# Fitting an antibody to a charged helical patch on a WGR domain-containing protein

This site asks a binder to cover small hydrophobic side chains that sit right beside charged ones. Alanines, a proline and a leucine offer surface to bury, but the neighboring aspartates, glutamate and lysine are costly to strip of water unless they find polar partners. The target is a WGR domain-containing protein from Paenibacillus, and the binder is an antibody Fv.

Target sequence: MMTIRHSIACDGSDVLVRETGLRSFEVSIQARINPLGKGNVLETFAGLEEAVAAAEHFCKLHAAAKEQGYHLEEGYFVKVDKPKHHVGRLLQERKSPDDLAALLLAQI

Starting design: VH: QVQLQQPGAELVKPGASVKLSCKASGYDLSVLTIHWVKQRPGRGLEWIGRIWPVIAYVAYNEKFKSKATLQVDKPSSTAYMQLSSLTSEDSAVYYCARGDLRRPSAFDYWGQGTTLTVSS VL: QAVVTQESALTTSPGETVTLTCRSSTGAVTEDHYANWVQEKPDHLFTGLIGGTSNRVPGVPARFSGSLIGDKAALTITGGQTEDEAIYFCALRYNDQYVFGGGTKLTVL

Predicted structure:
Amino acid sequence: MMTIRHSIACDGSDVLVRETGLRSFEVSIQARINPLGKGNVLETFAGLEEAVAAAEHFCKLHAAAKEQGYHLEEGYFVKVDKPKHHVGRLLQERKSPDDLAALLLAQI
Amino acid sequence: QVQLQQPGAELVKPGASVKLSCKASGYDLSVLTIHWVKQRPGRGLEWIGRIWPVIAYVAYNEKFKSKATLQVDKPSSTAYMQLSSLTSEDSAVYYCARGDLRRPSAFDYWGQGTTLTVSS
Amino acid sequence: QAVVTQESALTTSPGETVTLTCRSSTGAVTEDHYANWVQEKPDHLFTGLIGGTSNRVPGVPARFSGSLIGDKAALTITGGQTEDEAIYFCALRYNDQYVFGGGTKLTVL
Repeated sequence: MMTIRHSIACDGSDVLVRETGLRSFEVSIQARINPLGKGNVLETFAGLEEAVAAAEHFCKLHAAAKEQGYHLEEGYFVKVDKPKHHVGRLLQERKSPDDLAALLLAQI
Repeated sequence: QVQLQQPGAELVKPGASVKLSCKASGYDLSVLTIHWVKQRPGRGLEWIGRIWPVIAYVAYNEKFKSKATLQVDKPSSTAYMQLSSLTSEDSAVYYCARGDLRRPSAFDYWGQGTTLTVSS
Repeated sequence: QAVVTQESALTTSPGETVTLTCRSSTGAVTEDHYANWVQEKPDHLFTGLIGGTSNRVPGVPARFSGSLIGDKAALTITGGQTEDEAIYFCALRYNDQYVFGGGTKLTVL
């Protein structure tokens, strides 16, 4: 059974860090109103500390994207008539909330 | 038209804490950032940190991480910087400046600065 | 830690064009450094001029322009005026942090 190592409340959802194997830590998001759902995996990391940092970072990225009218859909930040942005890649790149906001604002 | 209002002076005792204010005015707070800058004679300008108020995201100069805490009160459009464990090295003029994530920019409009004197 | 370097002082005359530069110790200055230019006049009067390398702050006179020249950020004052006598600071962004240069004192004779 996979072990939950960290959990963060994030705008009506929980962001979870699950240990899924040797040096394998999943960051996922799960809606609190659907606890039977498996949730969506955002990205996998080799270290616990790295995964916890990514989970906390995701909450800031999500807030930045939401402020610009984006919503989370299947591991992407999405807005009508705009390019999609893969969340796992943003987390691996350590994209700052400021840089994400600038990127989203530059897209007409 | 854009204004950042800061008190002119603060006098505090060594070892105390102080909370410096910066009241911003404007009409697109979603992209506004507030930066804090320290100026001492002969020492140039030092960037302390910035806050993106709408999501309360803060970045600090590593030198100031244990000294400064940035906060915002959204209803009053007032940014705060708390400086802890004050010493004479903290005596300086402290500015707030407004940036814009769209440009992008950090220092478009400046407050008049607050002169902090840490009494000995 | 990155060091941002500017000319200590420059002298120009009214009507002349002068260019101030801003160098990074880490290598070439790029658009991702979001160069900002700030003017300081007497009595600690700070005014933003340029952000994001070339984007003039609204209300700033058109004689002020920002660019990248070679490996440096540059502030060009085209047709300088006596009121342009001031100290000019640049700031460069590194990973969500900003570093100021030491400032350039511009004298207009």

All structures and outcomes here are computed predictions, with no assay behind them. H: and L: mark the antibody's heavy and light chains, and unprefixed residues belong to the target. Numbering runs sequentially along each chain.

In the starting model, CDR-H2 covers the surface around Ala63, Ala64 and Pro97, while CDR-H1 and CDR-H3 meet Leu105. H:Arg50 pairs with Asp98, and L:Arg93 with Asp99. Each mutant is built on the best design so far and compared with it, and only improvements are carried forward.

## Mutant 1

Methionine goes in place of H:Ile55, which rests against Ala63 and Pro97 and has a backbone hydrogen bond with Lys60, and asparagine in place of H:Leu101, which contacts Asp98. This is predicted to impair binding. The complex cannot be modelled reliably, so a poorer nonpolar fit is only a guess.

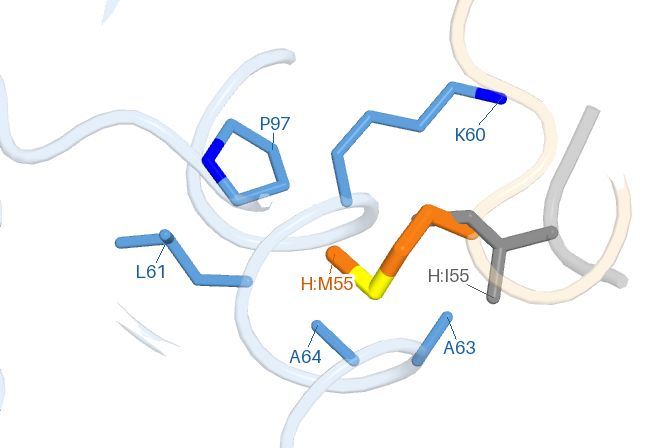
Methionine in place of H:Ile55, overlaid on the earlier pose near Lys60, Ala63 and Pro97, with the old side chain gray, the new one orange and target residues blue. Each close-up shows one of several predicted models, with close polar atoms joined by dashes; only those that persist from model to model count as bonds in the text.

## Mutant 2

In CDR-L3, tryptophan goes in place of L:Arg93, the partner of Asp99, and glutamate in place of L:Asp96, which grazes Ser96. The pair is predicted to be unfavorable for binding. No dependable structure emerges, but removing a positive charge while keeping a negative one plausibly suits this acidic patch poorly.

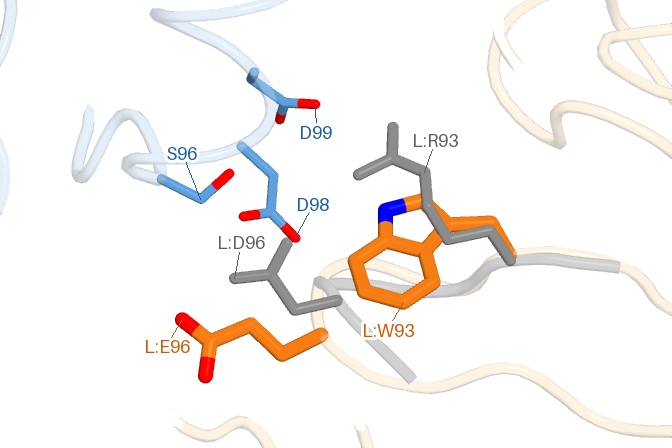
Tryptophan in place of L:Arg93 and glutamate in place of L:Asp96, overlaid on the earlier pose near Ser96, Asp98 and Asp99.

## Mutant 3

Here we have leucine in place of H:Pro104, a CDR-H3 residue with no consistent target contact, and glutamine in place of L:Asp96, at the edge of Ser96. This is expected to be an improvement, and both mutations are kept.

L:Gln96 settles against Ser96, H:Leu104 just brushes Ala102, and L:Arg93 gains a salt bridge to Asp98. Removing a carboxylate near the target's aspartates may ease repulsion, although replacing proline could also help by freeing the loop backbone.

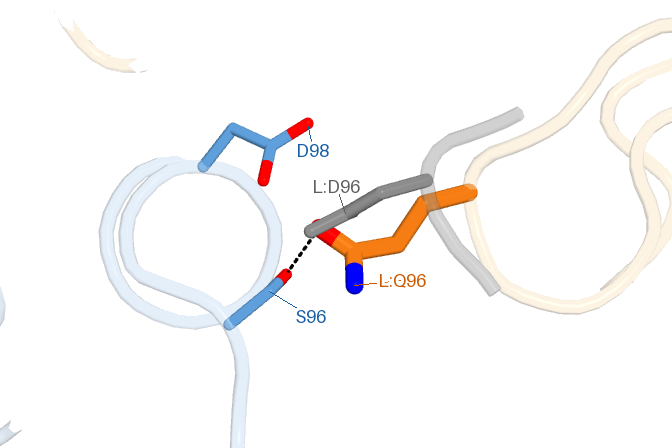
Glutamine in place of L:Asp96, with Ser96 and Asp98.

## Mutant 4

CDR-H2 receives leucine in place of H:Ala56, which grazes Lys60, and alanine in place of H:Tyr57, which lies across Lys60, Ser96 and Pro97. The mutant's predicted grip on the target loosens. H:Leu56 makes a backbone hydrogen bond with Lys60, but H:Ala57 has no lasting contact and L:Arg93 loses Asp98. The new bond apparently cannot repay those losses.

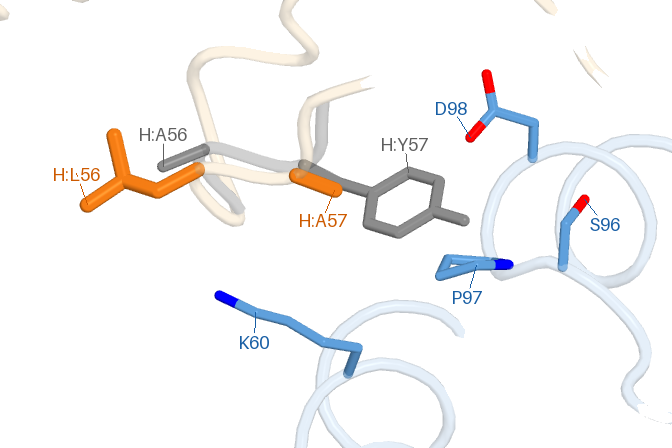
Alanine in place of H:Tyr57 and leucine in place of H:Ala56, with Lys60, Ser96 and Pro97.

## Mutant 5

Tyrosine goes in place of H:Arg50, which forms a salt bridge with Asp98, and asparagine in place of L:Gln96, which contacts Ser96. When it comes to this pair, predicted binding gets much worse. The new contacts are uncertain, but tyrosine cannot balance an aspartate's charge, and the shorter amide may not reach Ser96.

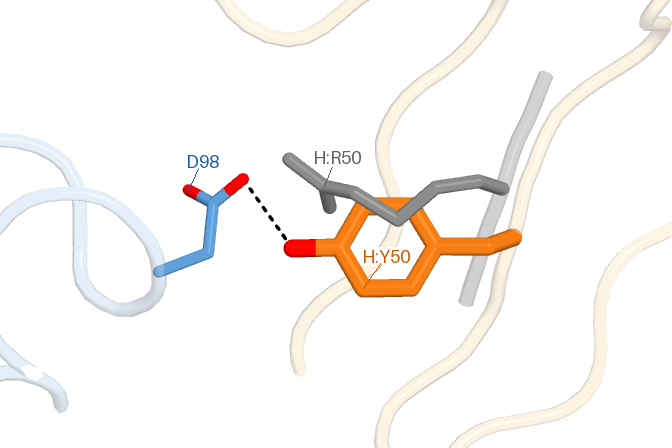
Tyrosine in place of H:Arg50, with Asp98.

## Mutant 6

This mutant has phenylalanine in place of H:Tyr57, over Lys60, Ser96 and Pro97, and threonine in place of L:Arg93, which bridges to Asp98 and Asp99. Following these mutations, the modelled complex shows greatly impaired binding. Its geometry is unresolved. Lost charge pairing is a reasonable suspect, though the missing tyrosine hydroxyl may matter too.

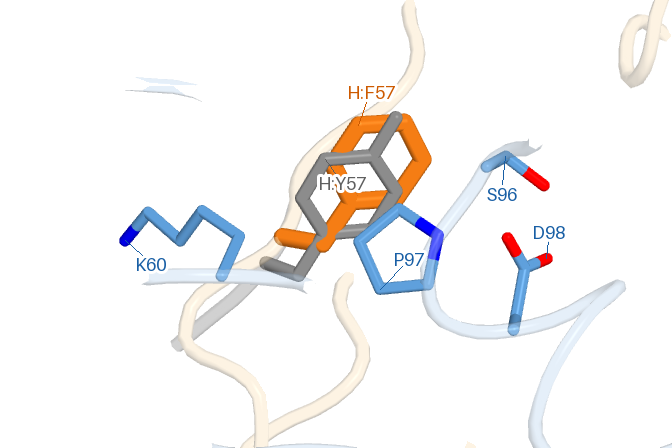
Phenylalanine in place of H:Tyr57, overlaid on the earlier pose near Lys60, Ser96 and Pro97.

## Mutant 7

CDR-H2 takes tyrosine in place of H:Trp52, which covers Ala64, Pro97, Asp98 and Ala101, and alanine in place of H:Val54, which touches Glu67. This is predicted to improve binding by a large margin, and both mutations join the best design so far.

H:Tyr52 stays against Asp98 and Ala101 and hydrogen-bonds to Gln68, while H:Ala54 still reaches Glu67. Elsewhere, H:Ser30 gains a backbone hydrogen bond with Gln68, H:Ile55 meets Ala64, and H:Leu101 meets Ala102. The smaller side chains may let the heavy chain seat more closely. L:Arg93 loses its bridge to Asp98, so that pairing seems dispensable.

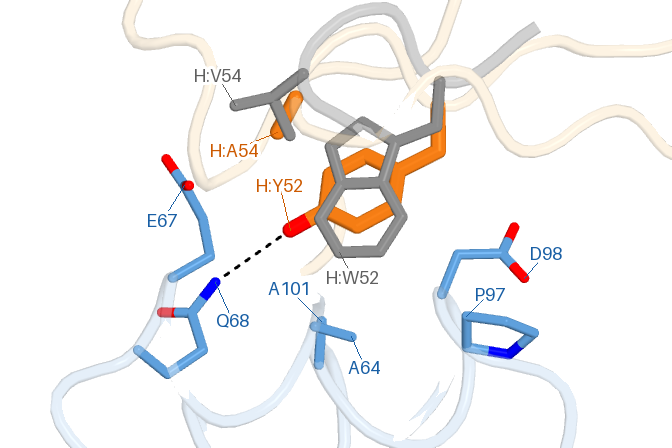
Tyrosine in place of H:Trp52 and alanine in place of H:Val54, with Glu67, Gln68, Asp98 and Ala101.

## Mutant 8

Methionine goes in place of H:Ile55, now nestled against Ala63, Ala64 and Pro97, and tryptophan in place of H:Arg102, which lies along Leu105. The pair is predicted to be strongly unfavorable for binding. There is no trustworthy structure to explain why, but offering Leu105 a larger hydrophobic partner does not pay off in this combination.

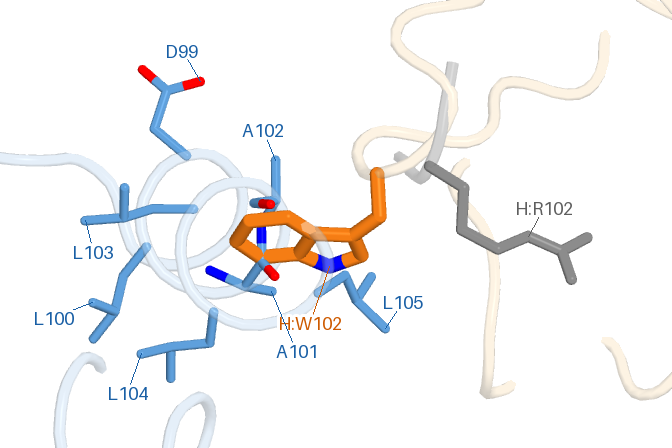
Tryptophan in place of H:Arg102, overlaid on the earlier pose near Ala101, Ala102 and Leu105.

## Mutant 9

Here valine stands in place of H:Ile55, on Ala63, Ala64 and Pro97, and tryptophan in place of H:Tyr57, which now spans Lys60, Ser96, Pro97 and Asp98. This is expected to be a major setback. H:Trp57 touches the same residues, whereas H:Val55 retains only Ala63. Valine may be too short to fill the space, though the bulkier ring could share the blame.

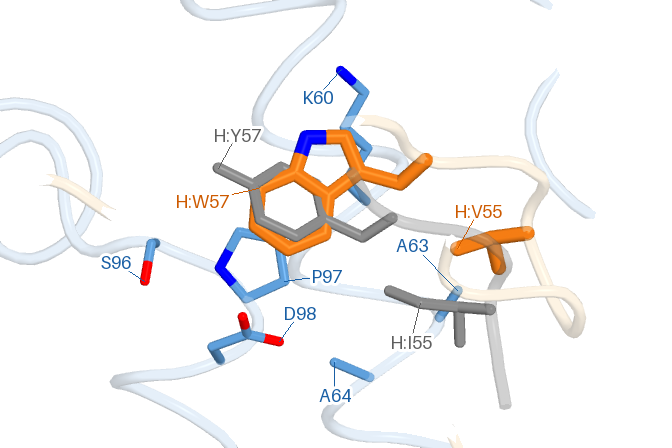
Tryptophan in place of H:Tyr57 and valine in place of H:Ile55, with Lys60, Ala63, Ala64 and Pro97.

## Mutant 10

Methionine goes in place of H:Tyr57, the ring over Lys60 and Ser96 through Asp98, and tyrosine in place of L:Arg93, paired with Asp99. The mutant's grip on the target is expected to loosen sharply. The antibody cannot be placed with confidence, perhaps because it gives up a flat packing surface and a complementary charge together.

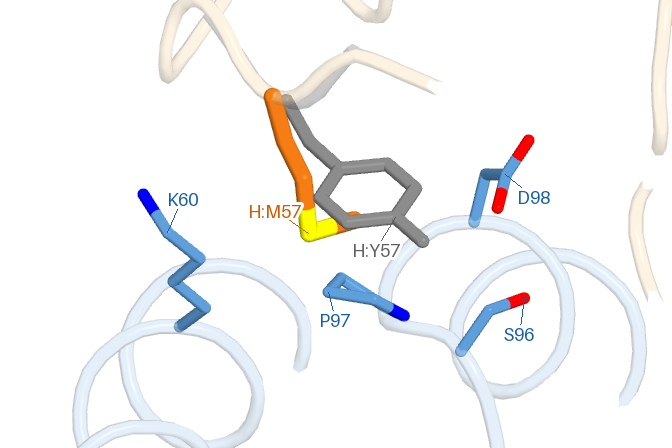
Methionine in place of H:Tyr57, overlaid on the earlier pose near Lys60, Ser96, Pro97 and Asp98.

## Mutant 11

The mutations are valine in place of H:Thr33, which grazes Asp98 from CDR-H1, and leucine in place of H:Ile55, on Ala63, Ala64 and Pro97. With this pair, predicted binding gets worse.

H:Leu55 keeps the alanines but misses Pro97, and neither H:Val33 nor H:Tyr57 holds contact with Asp98. Leucine and isoleucine are the same size, so side-chain shape may matter here, as may the loss of threonine's hydroxyl.

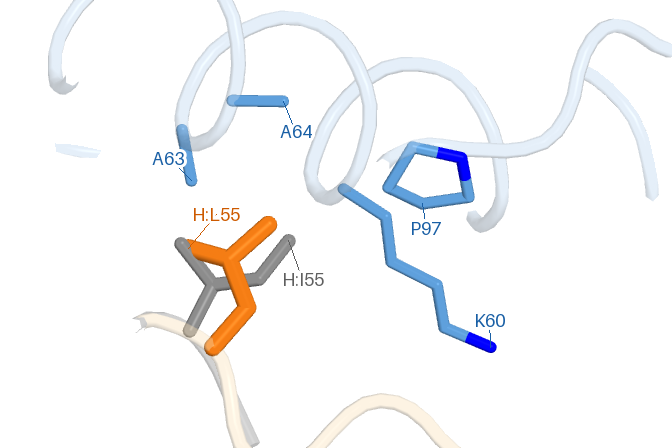
Leucine in place of H:Ile55, with Lys60, Ala63, Ala64 and Pro97.

## Mutant 12

Arginine goes in place of H:Tyr57, over Lys60 and Ser96 through Asp98, and threonine in place of H:Leu101, against Asp98 and Ala102. Following this change, the complex shows severely impaired binding in the prediction. The new contacts are unclear. Arginine might be repelled by Lys60, and threonine offers less nonpolar surface than leucine.

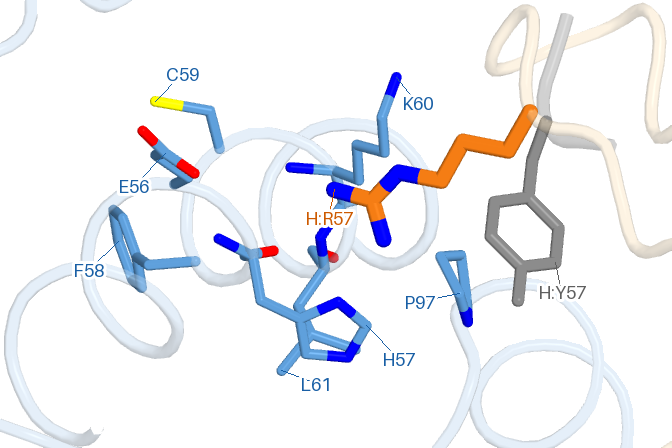
Arginine in place of H:Tyr57, overlaid on the earlier pose near Glu56, Lys60 and Pro97.

## Mutant 13

CDR-H3 receives phenylalanine in place of H:Leu101, on Asp98 and Ala102, and methionine in place of H:Leu104, which brushes Ala102. This is predicted to impair binding substantially.

H:Phe101 reaches further, adding Ala101 and Leu105, while H:Met104 makes no consistent contact. H:Thr33, H:Tyr52 and H:Ile55 also gain packing, but H:Ser30 loses Glu67 and Gln68, and H:Val31 loses Leu105. The antibody may be shifting in a way that pulls CDR-H1 off the target.

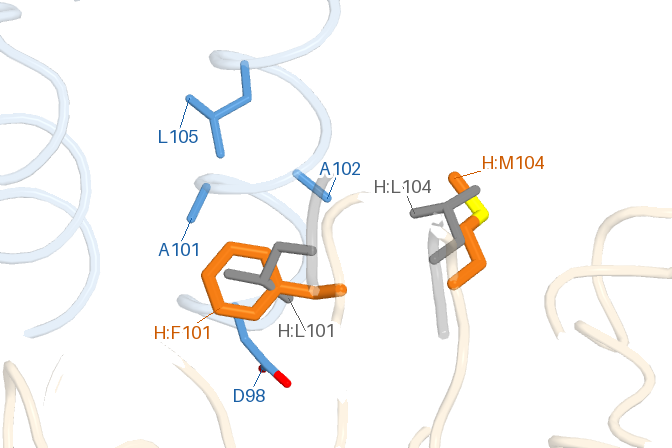
Phenylalanine in place of H:Leu101 and methionine in place of H:Leu104, with Asp98, Ala101, Ala102 and Leu105.

## Mutant 14

Glutamate goes in place of H:Tyr57, over Lys60 and Ser96 through Asp98, and asparagine in place of H:Leu101, on Asp98 and Ala102. The combination is computed to be very unfavorable for binding.

H:Glu57 forms a salt bridge with Lys60 but sits near the like charge of Asp98. H:Asn101 hydrogen-bonds to Asp98 and Asp99. These polar contacts may not repay the cost of shedding water. The same CDR-H1 contacts vanish as in mutant 13, so that loss does not require a bulky replacement.

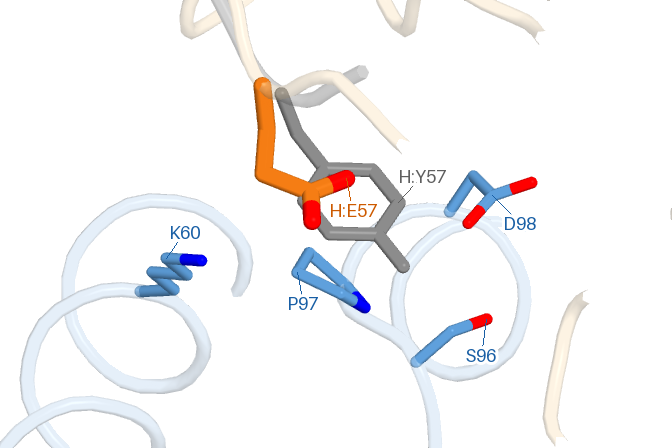
Glutamate in place of H:Tyr57, with Lys60, Pro97 and Asp98.

## Mutant 15

Phenylalanine in place of H:Leu101, on Asp98 and Ala102, now comes with isoleucine in place of L:Tyr34, which skims Asp99 from CDR-L1. This is expected to be a large setback.

L:Ile34 has no lasting contact, and the heavy chain repeats the gains and losses of mutant 13. Seeing this with a different companion mutation points toward phenylalanine, without isolating it. Extra local packing seems a poor trade for the CDR-H1 contacts.

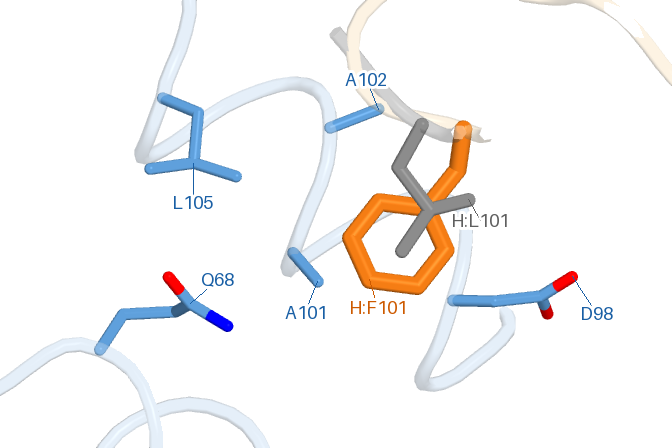
Phenylalanine in place of H:Leu101, with Gln68, Asp98, Ala101, Ala102 and Leu105.

## Mutant 16

Phenylalanine goes in place of H:Tyr52, which hydrogen-bonds to Gln68 and contacts Asp98 and Ala101, and valine in place of H:Ala54, beside Glu67. The modelled grip on the target loosens.

H:Phe52 keeps the packing and adds Pro97, but has no hydroxyl for Gln68. H:Val54 still touches Glu67, while H:Ser30 loses that residue and H:Tyr57 loses Asp98. The missing hydrogen bond and the restored bulk are both plausible causes.

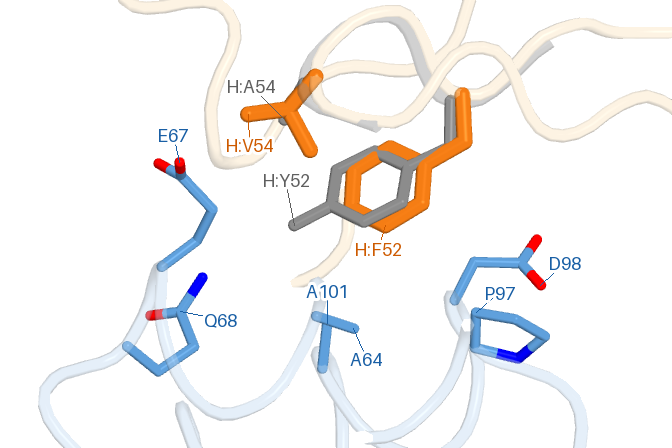
Phenylalanine in place of H:Tyr52 and valine in place of H:Ala54, with Glu67, Gln68, Pro97 and Asp98.

## Mutant 17

This mutant has phenylalanine in place of H:Leu104, in light contact with Ala102, and tyrosine in place of L:Arg93, paired with Asp99. Here, predicted binding to the target gets far worse. No reliable arrangement is found, as with the earlier replacements of this arginine, which suggests that an aromatic ring cannot stand in for its salt bridge.

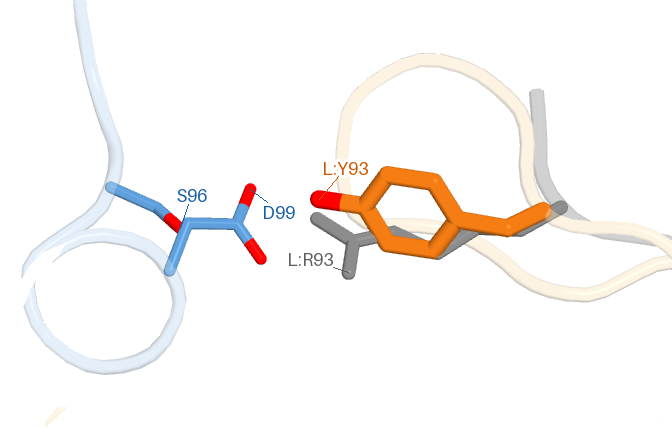
Tyrosine in place of L:Arg93, overlaid on the earlier pose near Ser96 and Asp99.

## Mutant 18

Aspartate goes in place of H:Thr33, at the edge of Asp98, and glutamine in place of L:Arg93, the partner of Asp99. Following these mutations, the complex is predicted to show much weaker binding. Its structure is uncertain, but both changes make the antibody more negative opposite the aspartates, so poor charge matching is a likely reason.

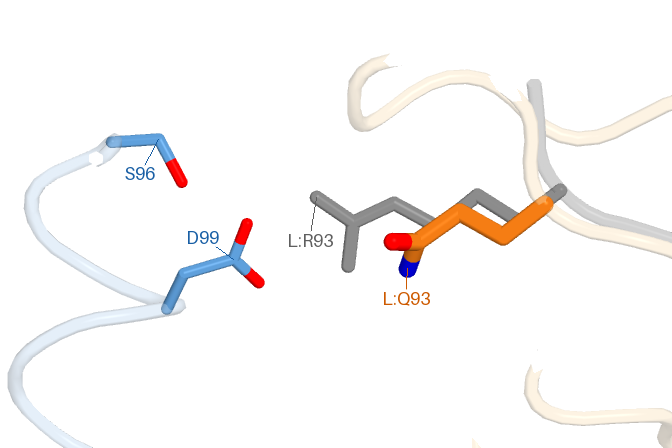
Glutamine in place of L:Arg93, overlaid on the earlier pose near Ser96 and Asp99.

## What this target wants from a binder

The best design overall is mutant 7, which is predicted to bind far better than the start. It carries tyrosine in place of H:Trp52, alanine in place of H:Val54, leucine in place of H:Pro104 and glutamine in place of L:Asp96.

Final design: VH: QVQLQQPGAELVKPGASVKLSCKASGYDLSVLTIHWVKQRPGRGLEWIGRIYPAIAYVAYNEKFKSKATLQVDKPSSTAYMQLSSLTSEDSAVYYCARGDLRRLSAFDYWGQGTTLTVSS VL: QAVVTQESALTTSPGETVTLTCRSSTGAVTEDHYANWVQEKPDHLFTGLIGGTSNRVPGVPARFSGSLIGDKAALTITGGQTEDEAIYFCALRYNQQYVFGGGTKLTVL

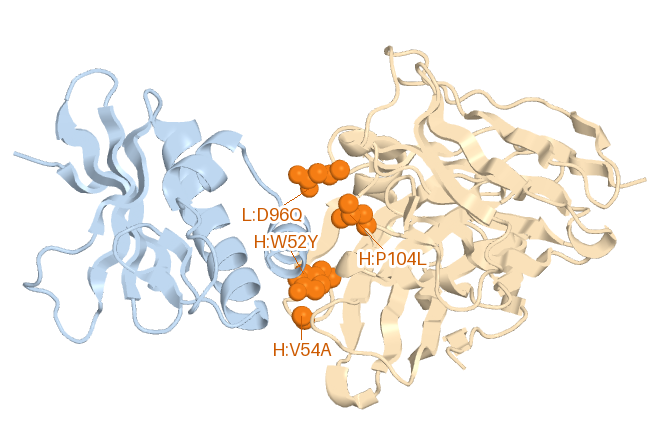
The whole final complex, with the target pale blue, the binder pale orange and side chains that differ from the start as orange spheres.

This interface is modelled with moderate confidence, and because the mutations came in pairs, preferences at single positions are inferences.

At the acidic patch, the predictions favor positive partners: H:Arg50 for Asp98 and L:Arg93 for Asp99, with neutral L:Gln96 against Ser96. On the nonpolar surface they favor particular shapes: branched H:Ile55 on Ala63, Ala64 and Pro97, the H:Tyr57 ring across Lys60 and Pro97, and medium-sized H:Leu101 reaching Ala102. Around Glu67 and Gln68 they favor hydrogen-bonding H:Tyr52 and small H:Ala54, with H:Ser30 seated alongside. H:Val31 and H:Arg102 cover Leu105.

The predictions argue against removing the arginines that face the aspartates, adding negative charge near Asp98, or reshaping H:Ile55, H:Tyr57 and H:Leu101, especially when new local contacts come at the expense of those made by CDR-H1.